Engineer: The target is a DUF6894 domain-containing protein from Bradyrhizobium.

Target sequence: MTRYFFDIRDGCDLYPDDMGQDLADEKAAEIEATQSLACMIKDDLAEDRRDMAIEVRTEEGPVFQAAFIFGNGRMKH

Starting minibinder: ENYALALYKADPNLPEDEFNPVLVEYMEWDYDENGDKPLSKEEKIKIIDEHTKRMLEKIKNDEYHIEIEDEEIKERFKKMFKLFLNQ

This is the structural model for those sequences.
Amino acid sequence: MTRYFFDIRDGCDLYPDDMGQDLADEKAAEIEATQSLACMIKDDLAEDRRDMAIEVRTEEGPVFQAAFIFGNGRMKH
Amino acid sequence: ENYALALYKADPNLPEDEFNPVLVEYMEWDYDENGDKPLSKEEKIKIIDEHTKRMLEKIKNDEYHIEIEDEEIKERFKKMFKLFLNQ
Repeated sequence: MTRYFFDIRDGCDLYPDDMGQDLADEKAAEIEATQSLACMIKDDLAEDRRDMAIEVRTEEGPVFQAAFIFGNGRMKH
Repeated sequence: ENYALALYKADPNLPEDEFNPVLVEYMEWDYDENGDKPLSKEEKIKIIDEHTKRMLEKIKNDEYHIEIEDEEIKERFKKMFKLFLNQ
């Protein structure tokens, strides 16, 4: 178990996670961050169009970022 | 407008300009496929749920290989990642 901290980035504002959450590994943290970010985006659909992220760290430092970015233009894959 | 959901991993061995995303899901957001009408909130929620599910499956299956073709989106992810590292 490792303690992961899920800081919320909302545009230029940062809301630090002071408590953290004990998870089995980084994959578990990636799943948690992805789900949380999706929920935040869905809750904010009618409000503002701001880039948002969850910045994930441990006591050893930054690990990864899950980000939601508004783009402009057409894309096909 | 389109948007992307991306996962960027910190790797201290990469050059400072080479923090590439490891997963990206591209979503068409503001208009239908032909650009004829705006999507509703319900349609946007459905799109977000579908792409979230795809990203979760990629994480579970260790499918961390993404090619990014949109340079504007790529640059915006890099900028956000630099904020994360430089705070």

Analyst: Every structure and effect on binding here is a computational prediction, not a measurement.

Engineer: The first candidate is A6->S, in the binder's first strand, where A6 makes a backbone hydrogen bond with target A67. Is it predicted to bind better than the start?

Analyst: No, they are predicted to be on par, so the start remains the running best. Serine keeps that bond and adds another to the backbone of target A67, apparently for no net benefit.

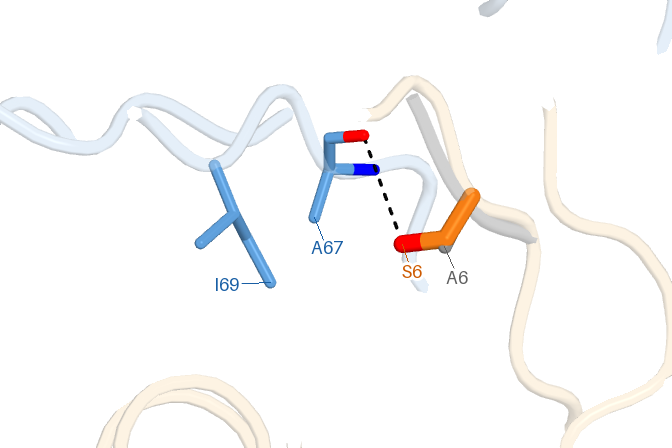
Binder A6->S with target A67 and I69, showing the old side chain in gray, the new in orange and target residues in blue. Here and below, any dashes link polar atoms that lie close in one sampled model; the text counts only contacts that most of the models share.

Engineer: Assume Y8->I in the same strand, where Y8 pairs its backbone with target Q65. Is binding predicted to drop?

Analyst: No, it is predicted to rise, and this becomes the running best. I8 keeps the same backbone bond, so its contacts don't explain the gain. Beta-branched residues such as isoleucine generally suit strands, which may help in this design.

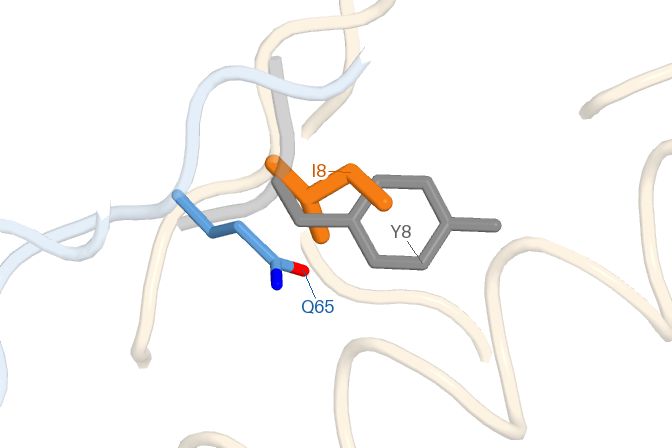
Binder Y8->I with target Q65.

Engineer: K44->M changes a first-helix residue resting on target L45, and I73->Y a second-helix residue against target I69. Is the pair a gain or a loss?

Analyst: Neither in the prediction, so both are left behind. M44 touches target L45 and R49, while Y73 touches target I69 and G71. Each keeps its old partner, and the extra reach seems to add little.

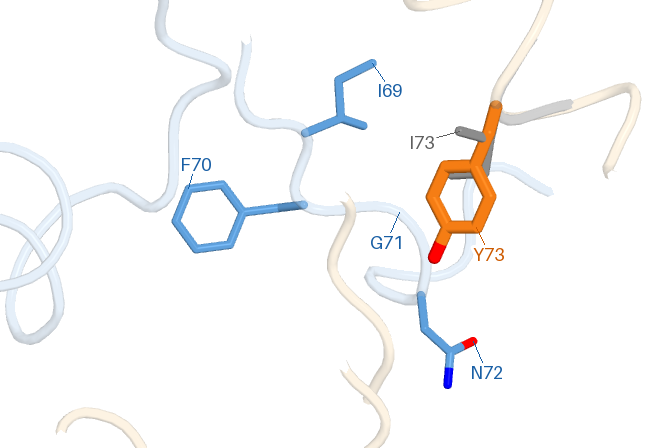
Binder I73->Y with target I69, F70, G71 and N72.

Engineer: In the binder's first helix, L56 lies against target I31, T34 and Q35, and I59 against target K27 and E30. Is binding up, down or flat after L56->A with I59->R?

Analyst: Predicted down. A56 only grazes target I31. R59 forms a salt bridge with target E30, but binder Y64 loses its hydrogen bond to that glutamate. Lost hydrophobic packing probably outweighs the new charge pair, though neither mutation can be blamed alone.

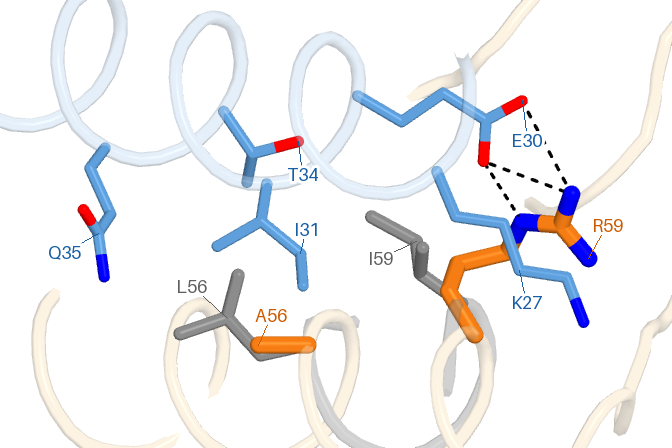
Binder L56->A and I59->R with target K27, E30, I31, T34 and Q35.

Engineer: Binder loop residue W29 touches target F68, and F77 in the second helix touches target A67 and I69. Does W29->L with F77->L beat the running best?

Analyst: Yes, it is the better binder in the prediction, and both mutations carry forward. L29 just brushes target F68, and L77 keeps target I69. Binder Y3 gains contact with target G71, and binder L5 with target F68. Smaller side chains may let the first strand settle closer, but either mutation could be responsible.

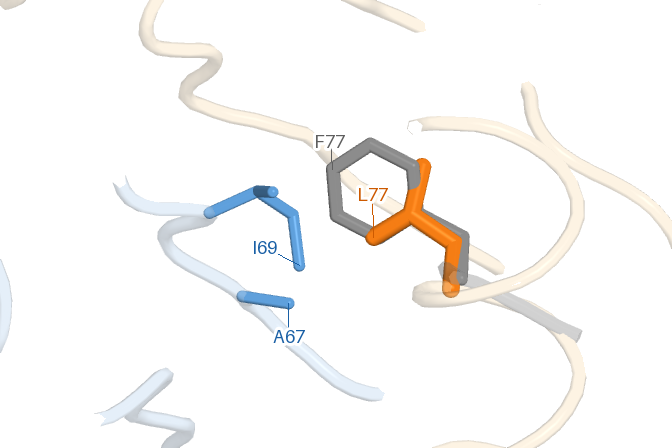
Binder F77->L with target A67 and I69.

Engineer: Suppose L29->F, at that light contact with target F68, comes with K79->R, at a second-helix position with no lasting target contact. Is binding predicted to fall?

Analyst: No, it is predicted to stay level, and neither is kept. F29 rests more fully on target F68, while R79 still has no partner on the target. More contact from position 29 seems unnecessary.

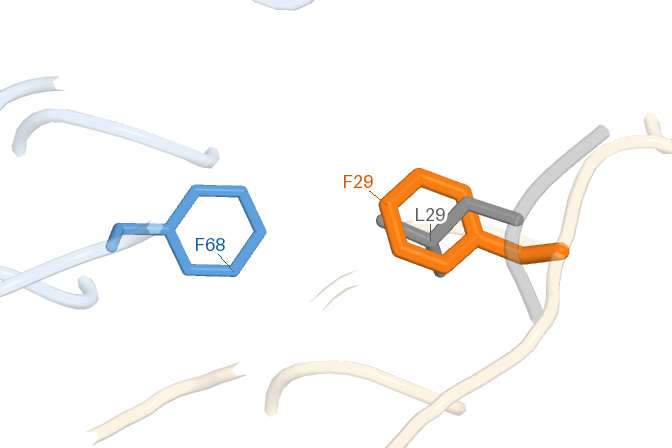
Binder L29->F with target F68.

Engineer: Back at binder A6, with its backbone bond to target A67, is A6->D a gain or a loss?

Analyst: A predicted loss. The bond disappears, the binder shifts on the target, and binder Y3 leaves target F68, F70 and G71. Binder L23 now pairs with target Q65. Alanine and serine both fit here, so the likely problem is burying a charge where the strands meet.

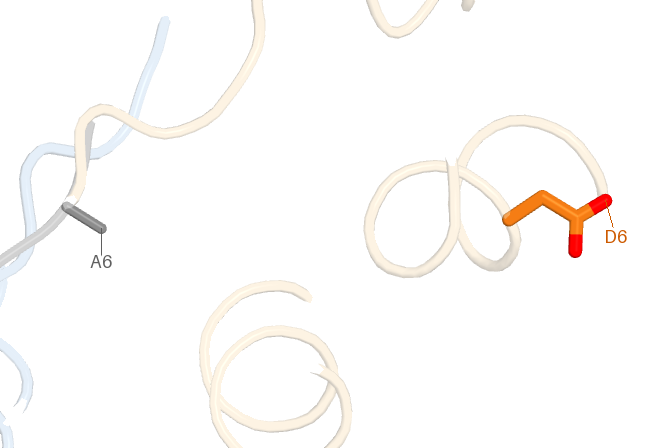
Binder A6->D, with the old binder laid onto the new pose and no target residue near enough to draw.

Engineer: M27, in the binder's second strand, leans on target F68. Up, down or flat after M27->K?

Analyst: Down, by the prediction. K27 makes no lasting contact with the target. Methionine offers the aromatic ring a flexible nonpolar surface, whereas the charged tip of lysine probably prefers water. M27 stays.

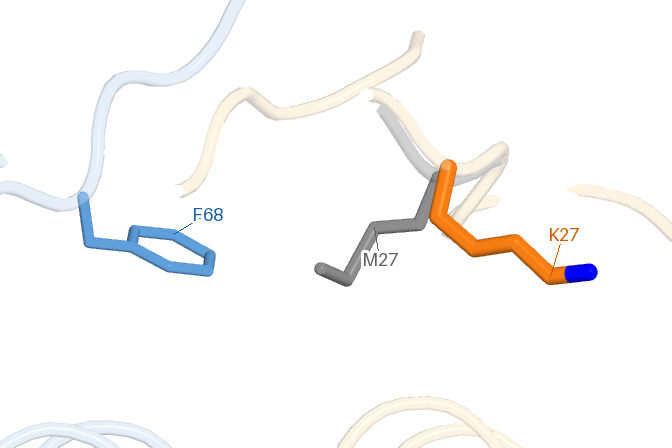
Binder M27->K with target F68.

Engineer: E72, in the binder's second helix, only skims target N72. Is the E72->H candidate better than the running best?

Analyst: No, predicted binding is about equal, so E72 stays. Histidine skims target N72 just as lightly, suggesting that this peripheral position contributes little with either residue.

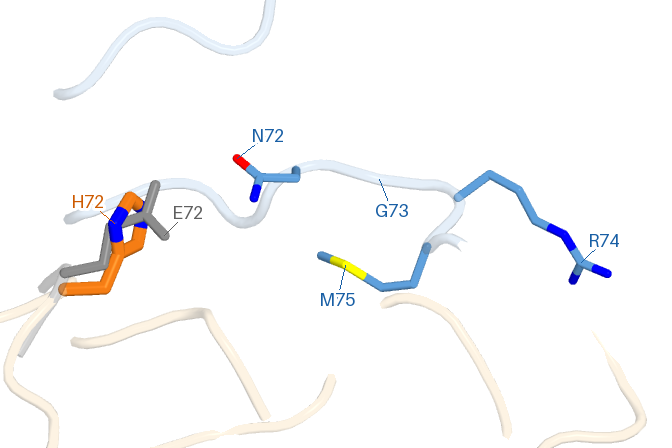
Binder E72->H with target N72, G73, R74 and M75.

Engineer: Assume I8->Y restores tyrosine at the backbone pairing with target Q65, while R54->I changes a first-helix residue with no regular target contact. Is binding predicted to drop?

Analyst: No, it is predicted to hold level, and the running best is unchanged. Y8 keeps the backbone bond, and I54 stays clear of the target. Isoleucine's earlier advantage at position 8 doesn't show here. R54->I might compensate, or the intervening mutations might matter; the contacts don't settle it.

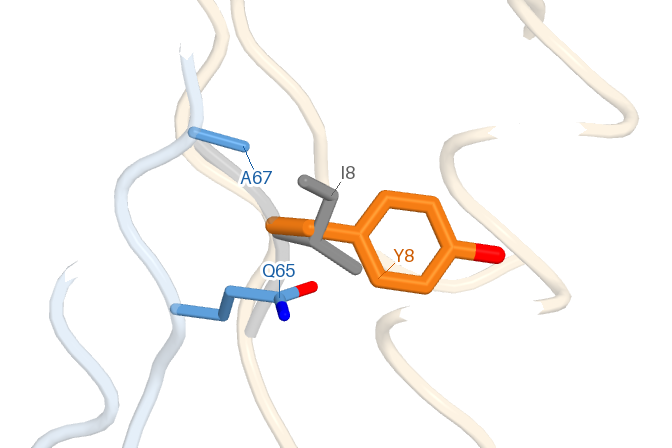
Binder I8->Y with target Q65 and A67.

Engineer: T52, in the binder's first helix, sits against target A38. Would T52->Q be a gain or a loss?

Analyst: A wash in the prediction, so T52 remains. Glutamine touches the same alanine, and its longer polar side chain finds no new hydrogen bond to the target, which may be why nothing improves.

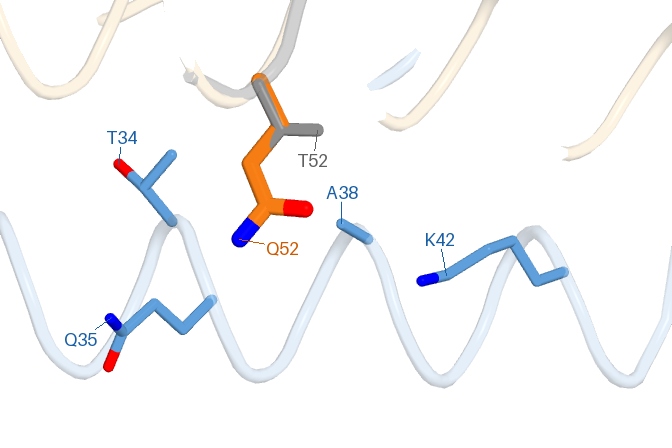
Binder T52->Q with target T34, Q35, A38 and K42.

Engineer: E1, at the binder's N-terminus, makes glancing contact with target G71, N72 and R74. Up, down or flat after E1->S?

Analyst: Predicted binding is up, making this the running best. S1 nestles against target G71 and N72 and hydrogen-bonds to the backbone of N72. A short polar residue probably fits this loop more closely than the longer, charged glutamate.

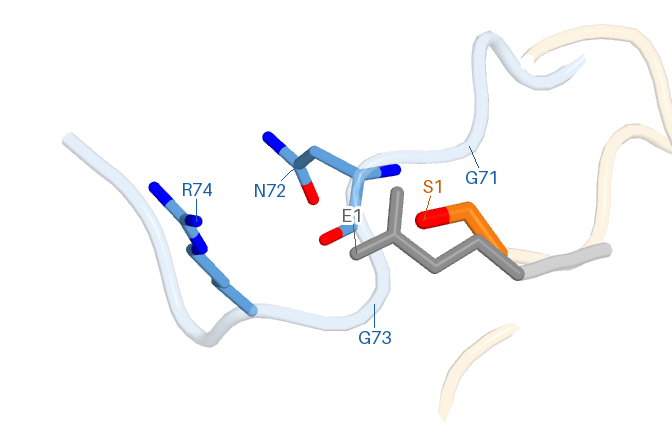
Binder E1->S with target G71, N72, G73 and R74.

Engineer: M80, in the binder's second helix, contacts target D51, M52 and A53, and its backbone hydrogen-bonds to target Q65. Does M80->Y make a better binder?

Analyst: No, the two are predicted to be on par, and M80 stays. Y80 keeps the bond to target Q65, hydrogen-bonds to target D51 and touches target I69, but gives up target M52 and A53. It looks like an even trade.

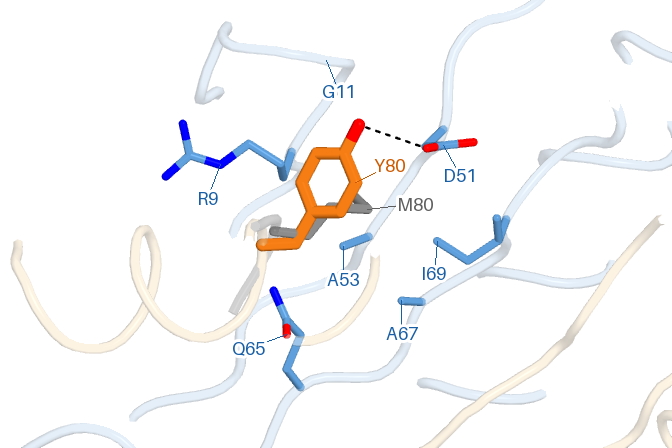
Binder M80->Y with target residues including D51, A53, Q65 and I69.

Engineer: Suppose I48->L is introduced in the first helix, where I48 meets target K42 and L45. Is binding expected to weaken?

Analyst: No, it is expected to stay level, so I48 is retained. Leucine keeps target K42 and exchanges target L45 for I41. This patch seems to accept either aliphatic shape.

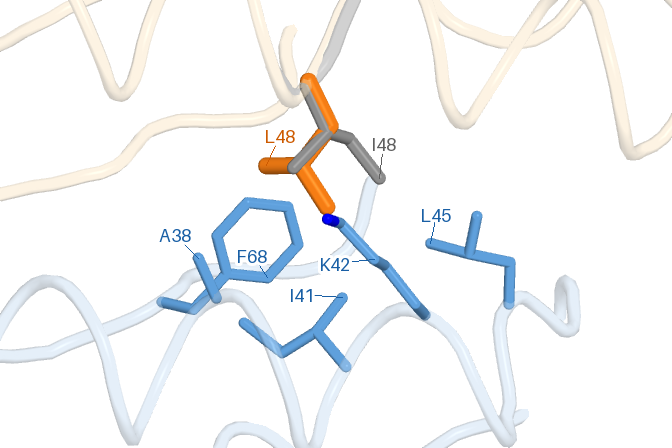
Binder I48->L with target A38, I41, K42, L45 and F68.

Engineer: Binder K9, in the first strand, forms salt bridges with target E26 and E30, and binder L29 brushes target F68. Is K9->D with L29->A a gain or a loss?

Analyst: A loss in predicted binding. D9 puts a negative charge beside both target glutamates, and A29 no longer reaches the target. Turning attraction into repulsion is a plausible cause, although this pair doesn't separate it from the shortening at position 29.

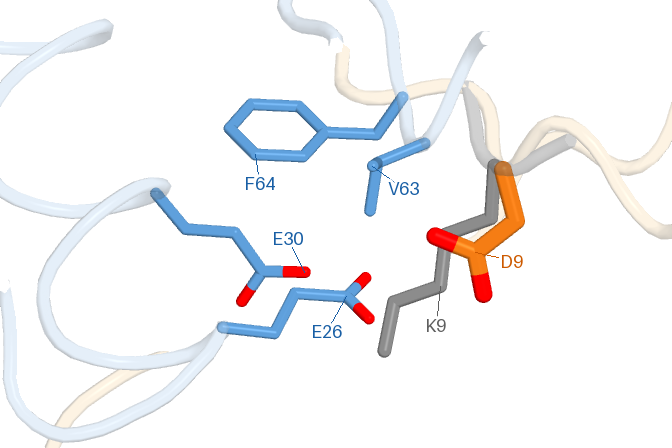
Binder K9->D with target E26, E30, V63 and F64.

Engineer: Binder S1 touches target G71 and N72 and bonds to the latter's backbone. Up, down or flat after S1->L?

Analyst: Modelled binding goes down, so S1 stays. Leucine makes no stable contact with the target. It is bulkier and has no hydroxyl, which fits the idea that this loop prefers a small polar neighbour.

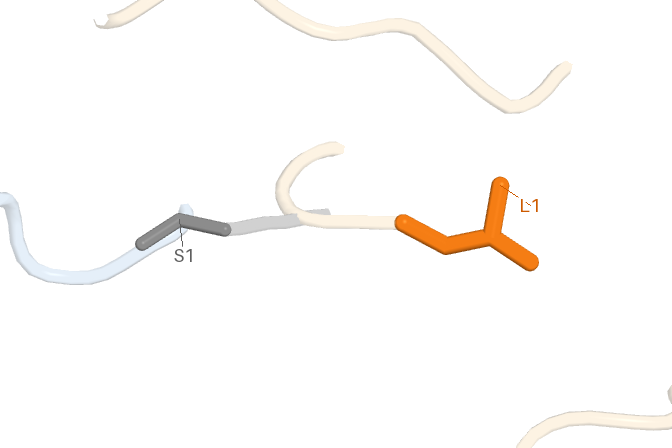
Binder S1->L, with the old binder laid onto the new pose and no target residue near enough to draw.

Engineer: I59, in the binder's first helix, now rests on target E30. Is the I59->W candidate better than the running best?

Analyst: No, it is predicted to be a poorer binder. W59 makes a hydrogen bond from its backbone to target K27, but neither it nor binder L7 keeps contact with target E30. The large ring probably disturbs the fit against this helix.

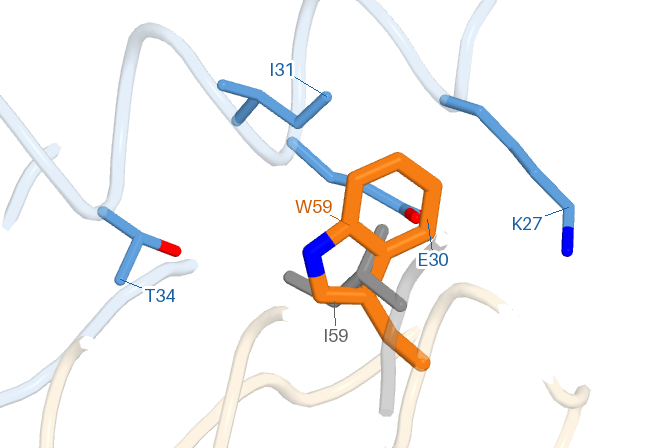
Binder I59->W with target K27, E30, I31 and T34.

Engineer: Which design is best overall?

Analyst: The one carrying E1->S, Y8->I, W29->L and F77->L. It is predicted to bind far better than the start, and its interface is modelled with confidence.

Final sequence: SNYALALIKADPNLPEDEFNPVLVEYMELDYDENGDKPLSKEEKIKIIDEHTKRMLEKIKNDEYHIEIEDEEIKERLKKMFKLFLNQ

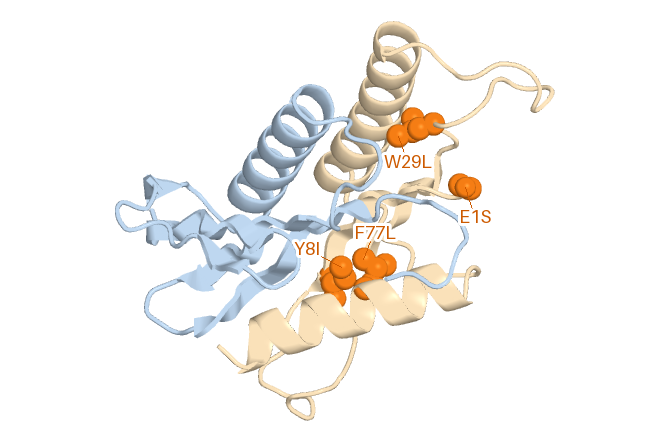
The whole final complex, with the target in pale blue, the binder in pale orange and side chains that differ from the start as orange spheres.

Engineer: What does this target want from a binder?

Analyst: The predictions favor a paired strand supported by two helices. Binder A4, A6, I8 and A10 make backbone bonds with target I69, A67, Q65 and V63, respectively. Position 6 suits a small, uncharged residue, while the preference for isoleucine at 8 is less certain. At one end, a small polar S1 fits the target loop at G71 and N72. At the other, positive K9 meets target E26 and E30.

Around the strand, the predictions favor mostly nonpolar side chains of moderate size. Binder Y3, L5 and M27 cover target F68, and binder I48, L56 and I59 line the target helix. Binder I73 and L77 meet target I69, while binder M80 and F84 lie across the target's strands. Leucines at 29 and 77 are favored as a pair. Binder D49, D62 and R76 add salt bridges to target K42, K27 and D51, respectively.

The predictions argue against aspartate at binder position 6, lysine at 27, leucine at 1 and tryptophan at 59. They also disfavor L56->A with I59->R, and K9->D with L29->A. An added hydrogen bond or salt bridge is no assurance of better predicted binding, especially when existing packing is lost along the way.